A minibinder against a bacterial Aha1-like protein

Our starting design is a 77-residue minibinder that lays the edge of its sheet alongside a target strand, rests the face of that sheet on a target helix, and tucks its tail in beside the helix. The target is a bacterial Activator of Hsp90 ATPase homologue 1/2-like C-terminal domain-containing protein.

Here is the target: MTPAQTTVASEGGKIVVKRTIPATVDELFDAWLDPESLAQWMRPGTDALSTATVDARVGGTFEVVMHYPDGPKRHHGEYRVIDRNRKLVFTWISDATHHAETLVTVDFHPALSSTEIVLTHERMPDHEAALSHSHGWTAALQLLETLLAR

And here is the starting binder: MPRLSLEEFLAEVADLDDLERVFIDYRTRLPDGSYLYFLIRTREEDGEITITEYWVLAEDEEEVRELERRFPWEFKL

The two are predicted to dock like this:
């Protein structure tokens, strides 16, 4: 059996990660704004959950503290667009962005029994950041799929 | 989701070329005390990143140590 394979386009400090998840668009959209959900699916690959806070409004901020083997790391930003079940846009700042302000756009495309997420992450400071985030978002979206399958 | 034994996975990734890397992204403990690892095999070529996903079962502490010895952890956001 051939393992699952995903191709991520990477050009000019921008990556695009796509994943079709067998969940409703309501479930997926809510998972991006619910701090208890974020704590479960936005985390490094250890057993420790993240901690998250969310002020889910345009101009509101969020924070996810992820627990890496070498200590906790803060990931944070500000919501720019919250268009329920269609689009989220938020800034993203972390050690992995070298504390540069980057921009994430999440587009939701519902289908009959699934929803396609198209995640565009741009303004990456260098190639290494783009590469690491392509890996990180792929893993996080896989965890999200696993969380919602329950 | 199809699972590989550690032996099957090591055979699958035995012939990486220079453009490929393998990373552990996360693990989860199963009810029987074993661990299920999510690993990715990446290939970067001409502005395109191909990610192949693997689920690998580590049945005991020896296999956990071998898997984590061979492959680095990579999860950055």
């Amino acid at each position: 059996m051939t393992p699952a394979q995903t191709t991520v386009a990477s050009e000019g400090g921008k990556i695009v990660v796509k994943r079709t998840i067998p969940a409703t668009v309501d479930e997926l959209f809510d998972a991006w704004l619910d701090p208890e959900s974020l704590a479960q699916w936005m985390r490094p690959g250890t057993d420790a959950l993240s901690t998250a806070t969310v002020d889910a409004r345009v101009g509101g901020t969020f924070e996810v503290v992820m627990h890496y083997p070498d200590g906790p790391k803060r990931h944070h930003g500000e919501y720019r667009v919250i268009d329920r079940n269609r689009k989220l846009v938020f800034t993203w700042i972390s050690d992995a962005t070298h504390h540069a302000e980057t921009l994430v756009t999440v587009d939701f495309h519902p289908a009959l029994s699934s929803t396609e997420i198209v995640l565009t992450h741009e303004r990456m400071p260098d190639h290494e950041a783009a590469l690491s985030h392509s890996h990180g978002w792929t893993a996080a979206l896989q965890l999200l799929e696993t969380l919602l399958a329950r | 989701m199809p699972r590989l034994s550690l032996e099957e996975f090591l055979a699958e990734v035995a012939d990486l070329d220079d453009l490929e890397r393998v990373f552990i992204d996360y693990r989860t403990r199963l009810p029987d005390g074993s661990y299920l690892y999510f690993l990715i095999r990446t290939r970067e070529e001409d502005g395109e990143i191909t990610i192949t996903e693997y689920w690998v079962l580590a049945e005991d502490e020896e296999e956990v140590r071998e898997l984590e010895r061979r492959f680095p952890w990579e999860f950055k956001l």

The binder's third strand pairs its backbone with target A4, T6 and V8. Binder F23, I40 and T42 gather around target H135 on the helix, while Y26 and F38 meet target Q142 farther along. Every structure and outcome here is computed, and none has been confirmed by experiment. Each trial mutates the best binder so far, which we call the parent sequence.

We begin with F23R+I49P, and predicted binding weakens. In the parent, F23 touches target H135, and I49 makes a backbone hydrogen bond with target V8. Proline has no amide hydrogen, so it may disrupt the strand pairing, but the variant cannot be placed reliably enough to tell.

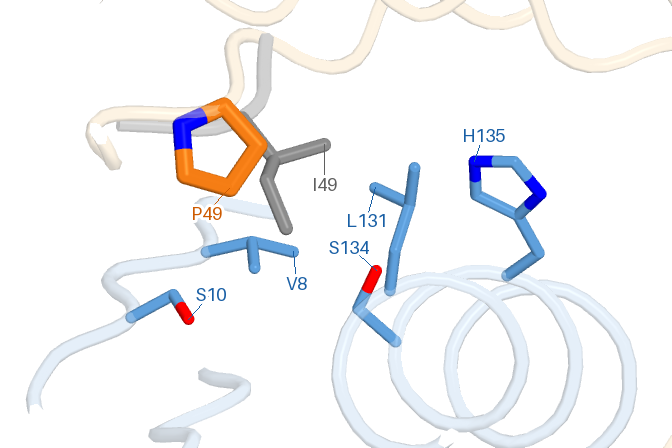
I49P is shown near target V8, S10 and L131, with the old side chain gray, the new one orange and the target residues blue. Here and below, any dashes link polar atoms that lie close in one sampled model; some don't hold up in repeat predictions, and the text doesn't count them.

Our second variant, W55L+K76E, is predicted to bind about as tightly as the parent sequence. Leucine gives up the tryptophan's contact with target Q142, and glutamate only grazes target S132, where lysine used to rest. Neither old contact seems essential, and we keep the parent.

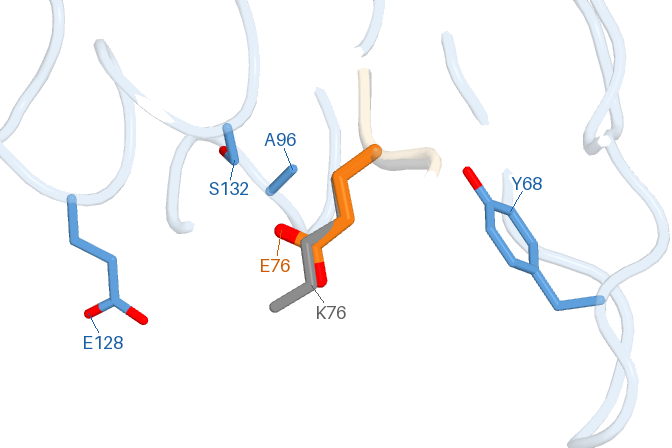
K76E is shown with target Y68, A96, E128 and S132.

For D25M+K76G, modelled affinity rises sharply. Methionine keeps the backbone bond to target G45 and the contact with A139, and also reaches H135. Glycine trades contact with target S132 for a backbone bond to H133. A nonpolar side chain probably suits the helix face better than aspartate, and glycine may let the tail settle, though we cannot divide the credit. Both mutations carry forward.

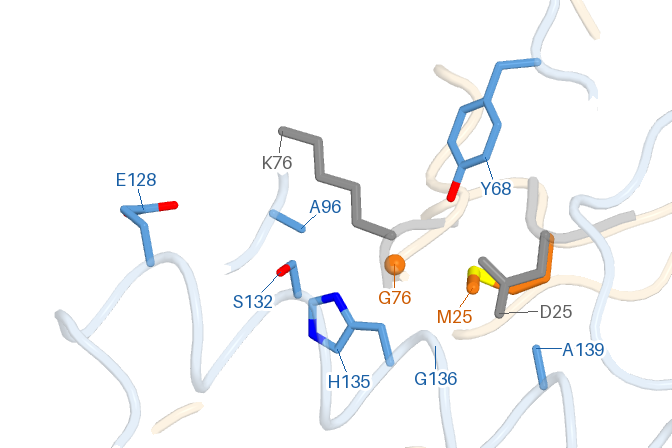
D25M and K76G are shown with target S132, H135, G136 and A139.

The predicted consequence of E74I+F75V is much weaker binding. Binder position 74 lets go of target H135. The F75 ring lay against target P44, G45, Y68 and P69, whereas valine merely brushes S132, and G76 loses its bond to target H133. Valine may be too small to hold the tail against those loops.

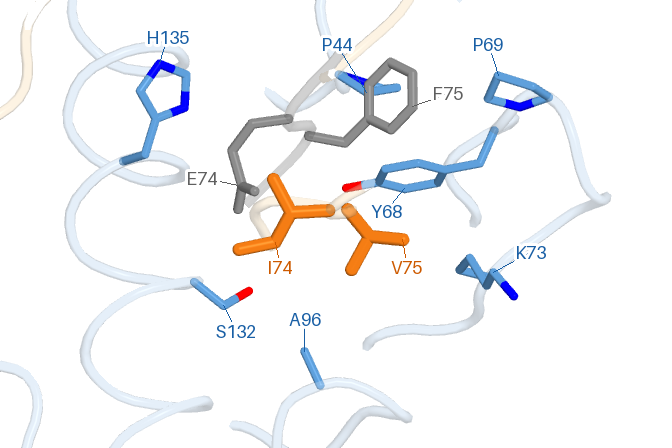
E74I and F75V are shown with target P44, Y68, P69 and H135.

With I51V+E74R, computed binding weakens. Valine keeps the backbone bond to target T6 and the contact with T138, while arginine adds a salt bridge to target E128 and a hydrogen bond to H135. These contacts do not explain the decline.

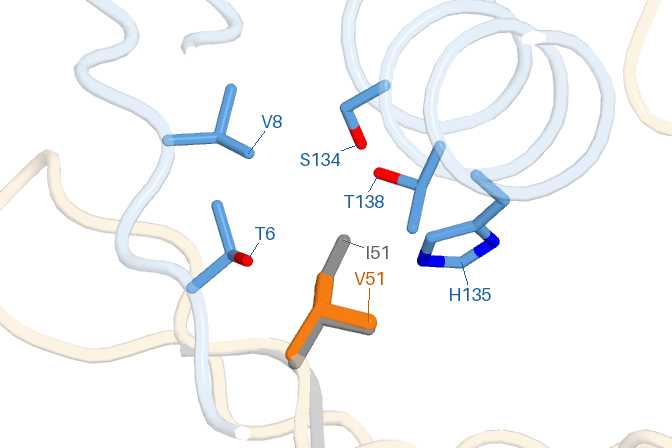
I51V is shown with target T6, V8 and T138.

The F23D+M25F variant is expected to bind far less tightly than the parent sequence. Phenylalanine at 25 retains the methionine's contacts, but aspartate at 23 scarcely reaches target H135, and binder I40 loses that histidine too. Putting a charge into this largely nonpolar cluster is a plausible cause, although the bulk at 25 may contribute.

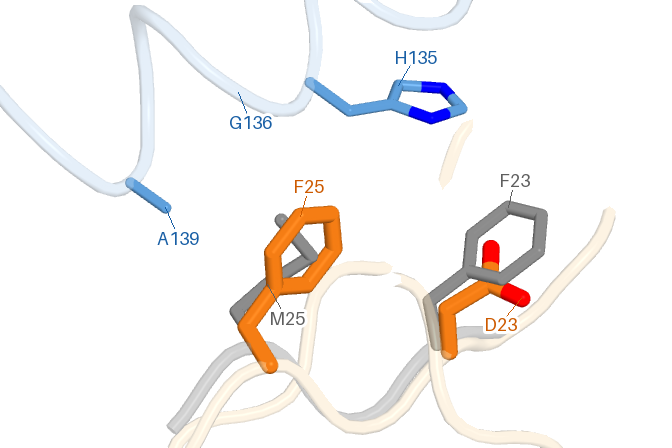
F23D and M25F are shown with target H135, G136 and A139.

For I51T+Y54V, predicted affinity falls steeply. Threonine loses the backbone bond to target T6, valine leaves target P3, and even binder G47 loses its bond to target S10. Both new residues are generally comfortable in strands, so the pairing may depend on side-chain packing as well.

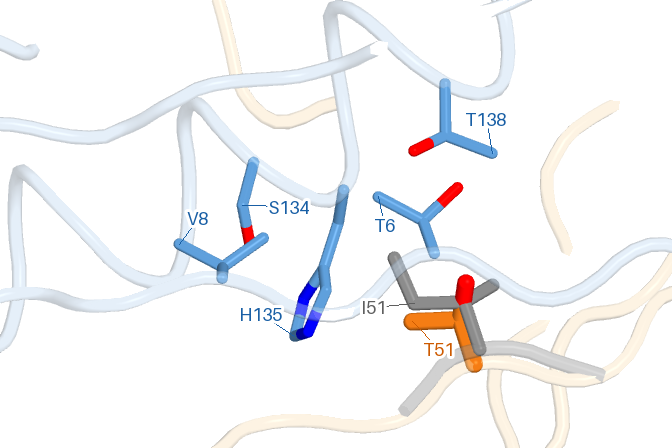
I51T is shown with target T6, V8, H135 and T138.

I49Q+E74M results in greatly weakened binding in the prediction. Glutamine keeps the backbone bond to target V8, but exchanges packing against S10 and L131 for hydrogen bonds to S134 and H135. Methionine touches target H135 as glutamate did. The new polar bonds may be poor compensation for lost nonpolar contact.

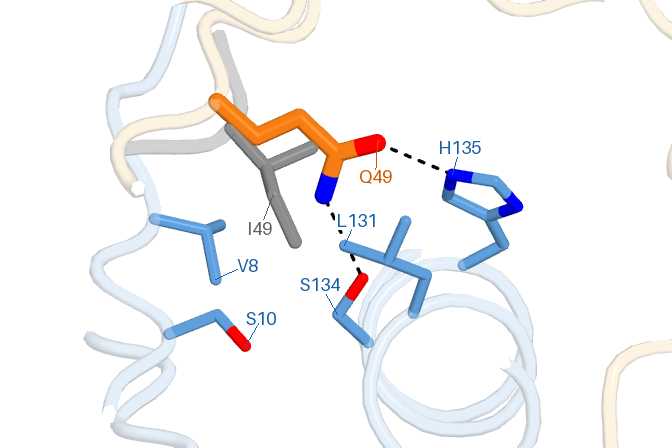
I49Q is shown with target V8, S10, L131, S134 and H135.

With I51A+F75Q, modelled binding weakens. Alanine loses both the bond to target T6 and the contact with T138, and neighbouring binder residues slip off the target strand. Of the ring's four partners, glutamine keeps only target Y68. Either loss could account for the result.

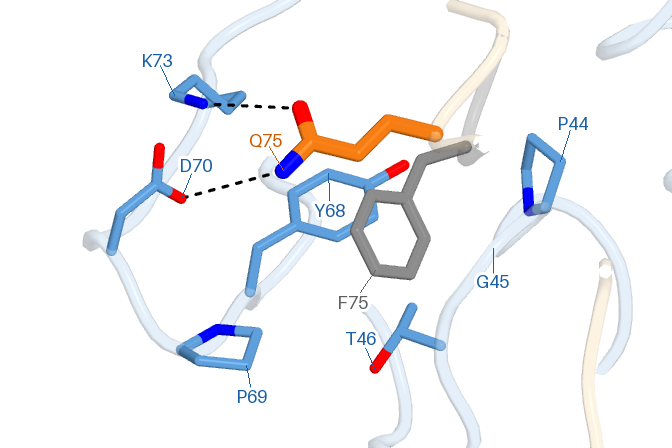
F75Q is shown with target P44, G45, Y68 and P69.

The L19E+E74G variant is predicted to bind more tightly than the parent sequence. Binder position 19 has no lasting target contact before or after. Glycine at 74 leaves target H135, and the tail rearranges: W73 meets target P69, while F75 trades target P44 and P69 for a backbone bond to S132. Flexibility may help here, though an indirect effect of L19E remains possible. This becomes our parent sequence.

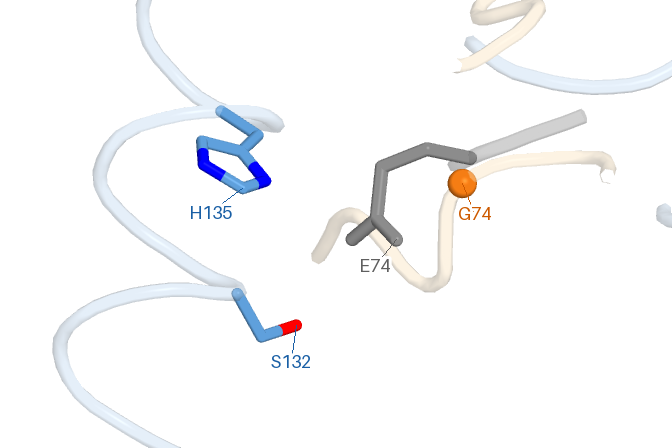
E74G is shown with target S132 and H135.

For E44I+G47S, computed affinity declines. Isoleucine replaces a hydrogen bond to target H127 with contact against L131. Serine keeps the backbone bond to target S10 and also touches E11. The cost may lie in the missing hydrogen bond, or in taking glycine out of a tight loop.

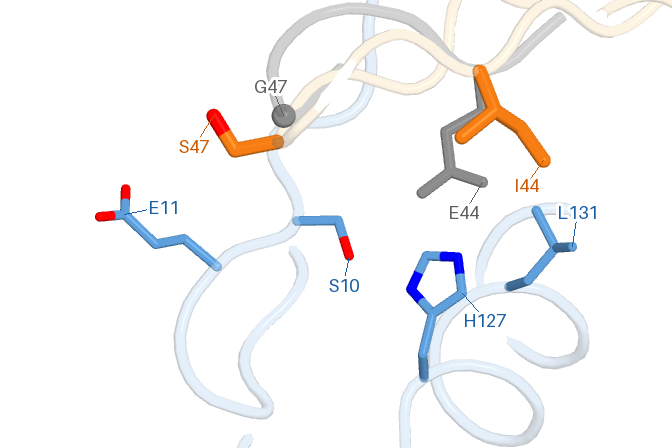
E44I and G47S are shown with target S10, E11, H127 and L131.

The expected consequence of F38V+E53R is far weaker binding. In the parent, F38 covers target A139 and Q142, and E53 forms a salt bridge with target R19. The variant has no dependable modelled position, so we can only infer that losing the ring and bringing two positive charges together are unfavorable.

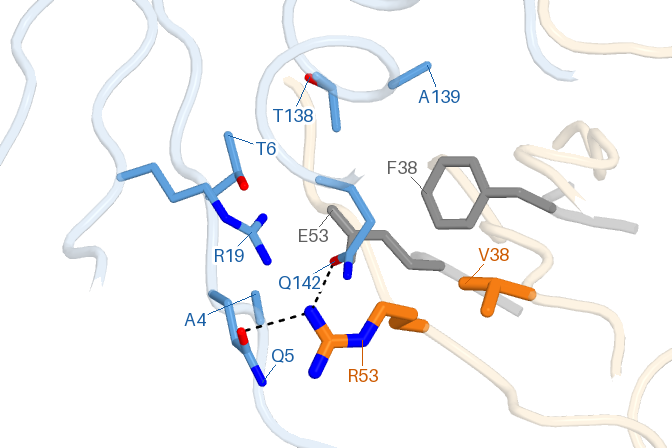
F38V and E53R are shown with target A4, R19, A139 and Q142.

With R27S+F38R, predicted binding weakens greatly. Serine loses the backbone bond that R27 made to target G45. Arginine at 38 keeps the ring's partners, adds target L143 and bonds to the backbone of A139. Those gains may not pay for a charge on a rather nonpolar patch, or for the looser hold on the target loop.

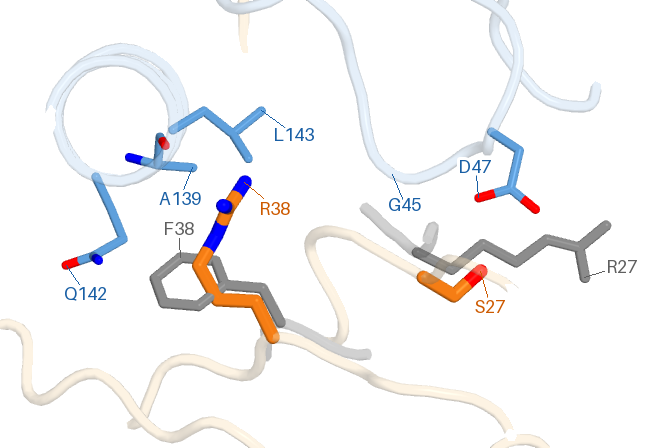
R27S and F38R are shown with target G45, D47, A139, Q142 and L143.

The E12Q+I40H variant is modelled as binding much less tightly than the parent sequence. Binder position 12 only skims target P3 either way. Histidine at 40 stays against target H135, adds a hydrogen bond to it and reaches T138 and A139, but binder I51 loses its contact with H135. A polar ring may disturb a cluster that isoleucine fits well.

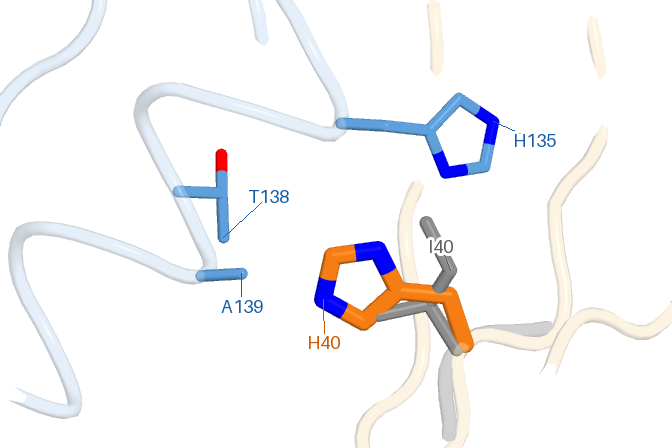
I40H is shown with target H135, T138 and A139.

For F38S+I51G, expected affinity drops a long way. Serine offers a hydrogen bond to target Q142 in place of the ring's packing. Glycine leaves target H135 and T138, and its backbone bond shifts from T6 to A4. Binder M25 also loses target G45 and H135, suggesting that the sheet slides without these two large side chains.

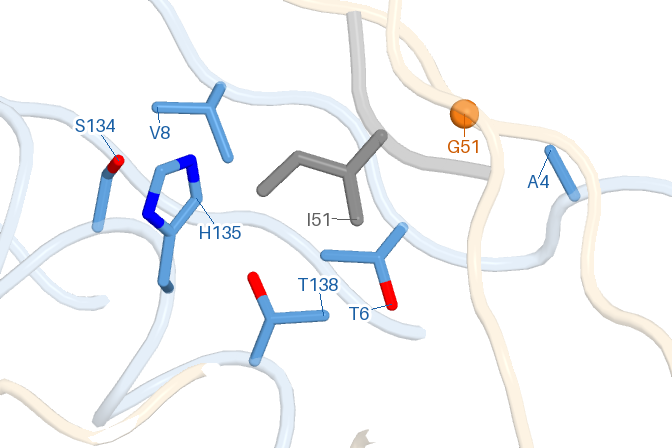
I51G is shown with target A4, T6, H135 and T138.

S5T+W55L results in stronger predicted binding. Binder position 5 makes no consistent target contact in either form. Leucine only brushes target Q142, where tryptophan packed, and the binder's own M1 now rests there. The smaller side chain may make room, but W55L brought no gain alongside K76E, so the cause is uncertain. Both mutations join the parent sequence.

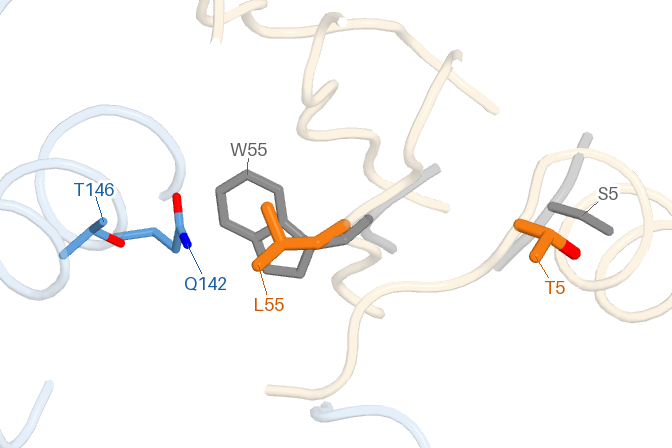
S5T and W55L are shown with target Q142 and T146.

With T28S+W73H, computed binding weakens severely. Serine loses the threonine's hydrogen bond to target R43, and histidine keeps none of the tryptophan's contacts with target G45, T46 and P69. Binder R27 also loses its bond to target R43. The hold on these loops may need the broad ring, the threonine, or both.

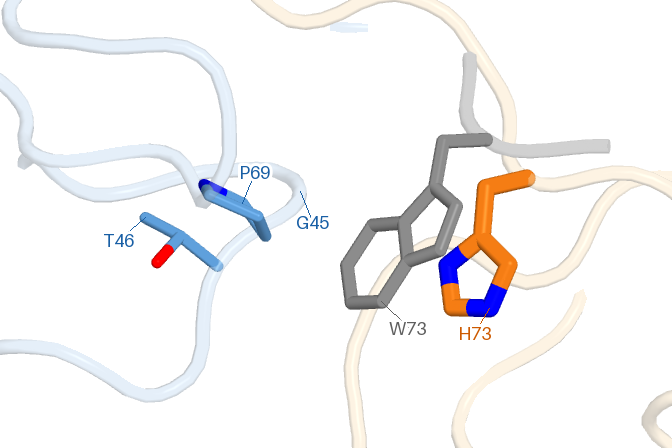
W73H is shown with target G45, T46 and P69.

The Y26F+E48V variant is expected to bind about as well as the parent sequence, which we retain. Without its hydroxyl, the ring loses a hydrogen bond to target Q142, yet still lies against Q142 and L143 and swaps P44 for A139. Valine gives up target T7. These losses may be minor, or offset by new bonds from binder T28 and R29 to target R150.

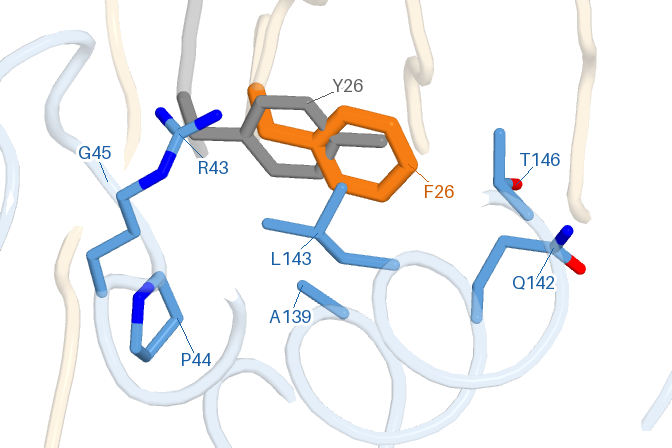
Y26F is shown with target P44, A139, Q142 and L143.

That leaves S5T+L19E+D25M+W55L+E74G+K76G as our best design. Its interface is modelled with confidence, and it is predicted to bind far better than the start.

Here is its sequence: MPRLTLEEFLAEVADLDDEERVFIMYRTRLPDGSYLYFLIRTREEDGEITITEYLVLAEDEEEVRELERRFPWGFGL

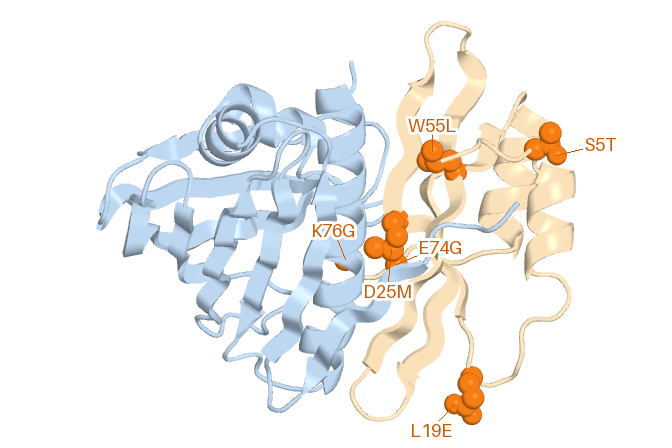
The final complex is shown with the target pale blue, the binder pale orange and the side chains that differ from the start as orange spheres.

So what does this target want? Because the mutations came in pairs, advice about single positions is inference. The predictions favor a binder edge strand paired with the target's N-terminal strand and supported by isoleucines at 49 and 51, with glutamates at 44 and 53 facing target H127 and R19. Against the target helix from H135 to L143, they favor a nonpolar surface made of binder F23, M25, F38 and I40, plus an aromatic ring at 26.

At the target loops, they favor keeping binder R27, T28 and W73, with glycines at 74 and 76 in the tail. Binder F75 also seems worth keeping, although it has no steady contact in the final model, while L77 nestles against target M66, W92 and W137 but was never varied. The predictions argue against shrinking the central nonpolar side chains or making them polar, putting proline in the paired strand, and reversing the charge opposite target R19. Extra hydrogen bonds repeatedly fail to rescue predicted binding when that packing is disturbed.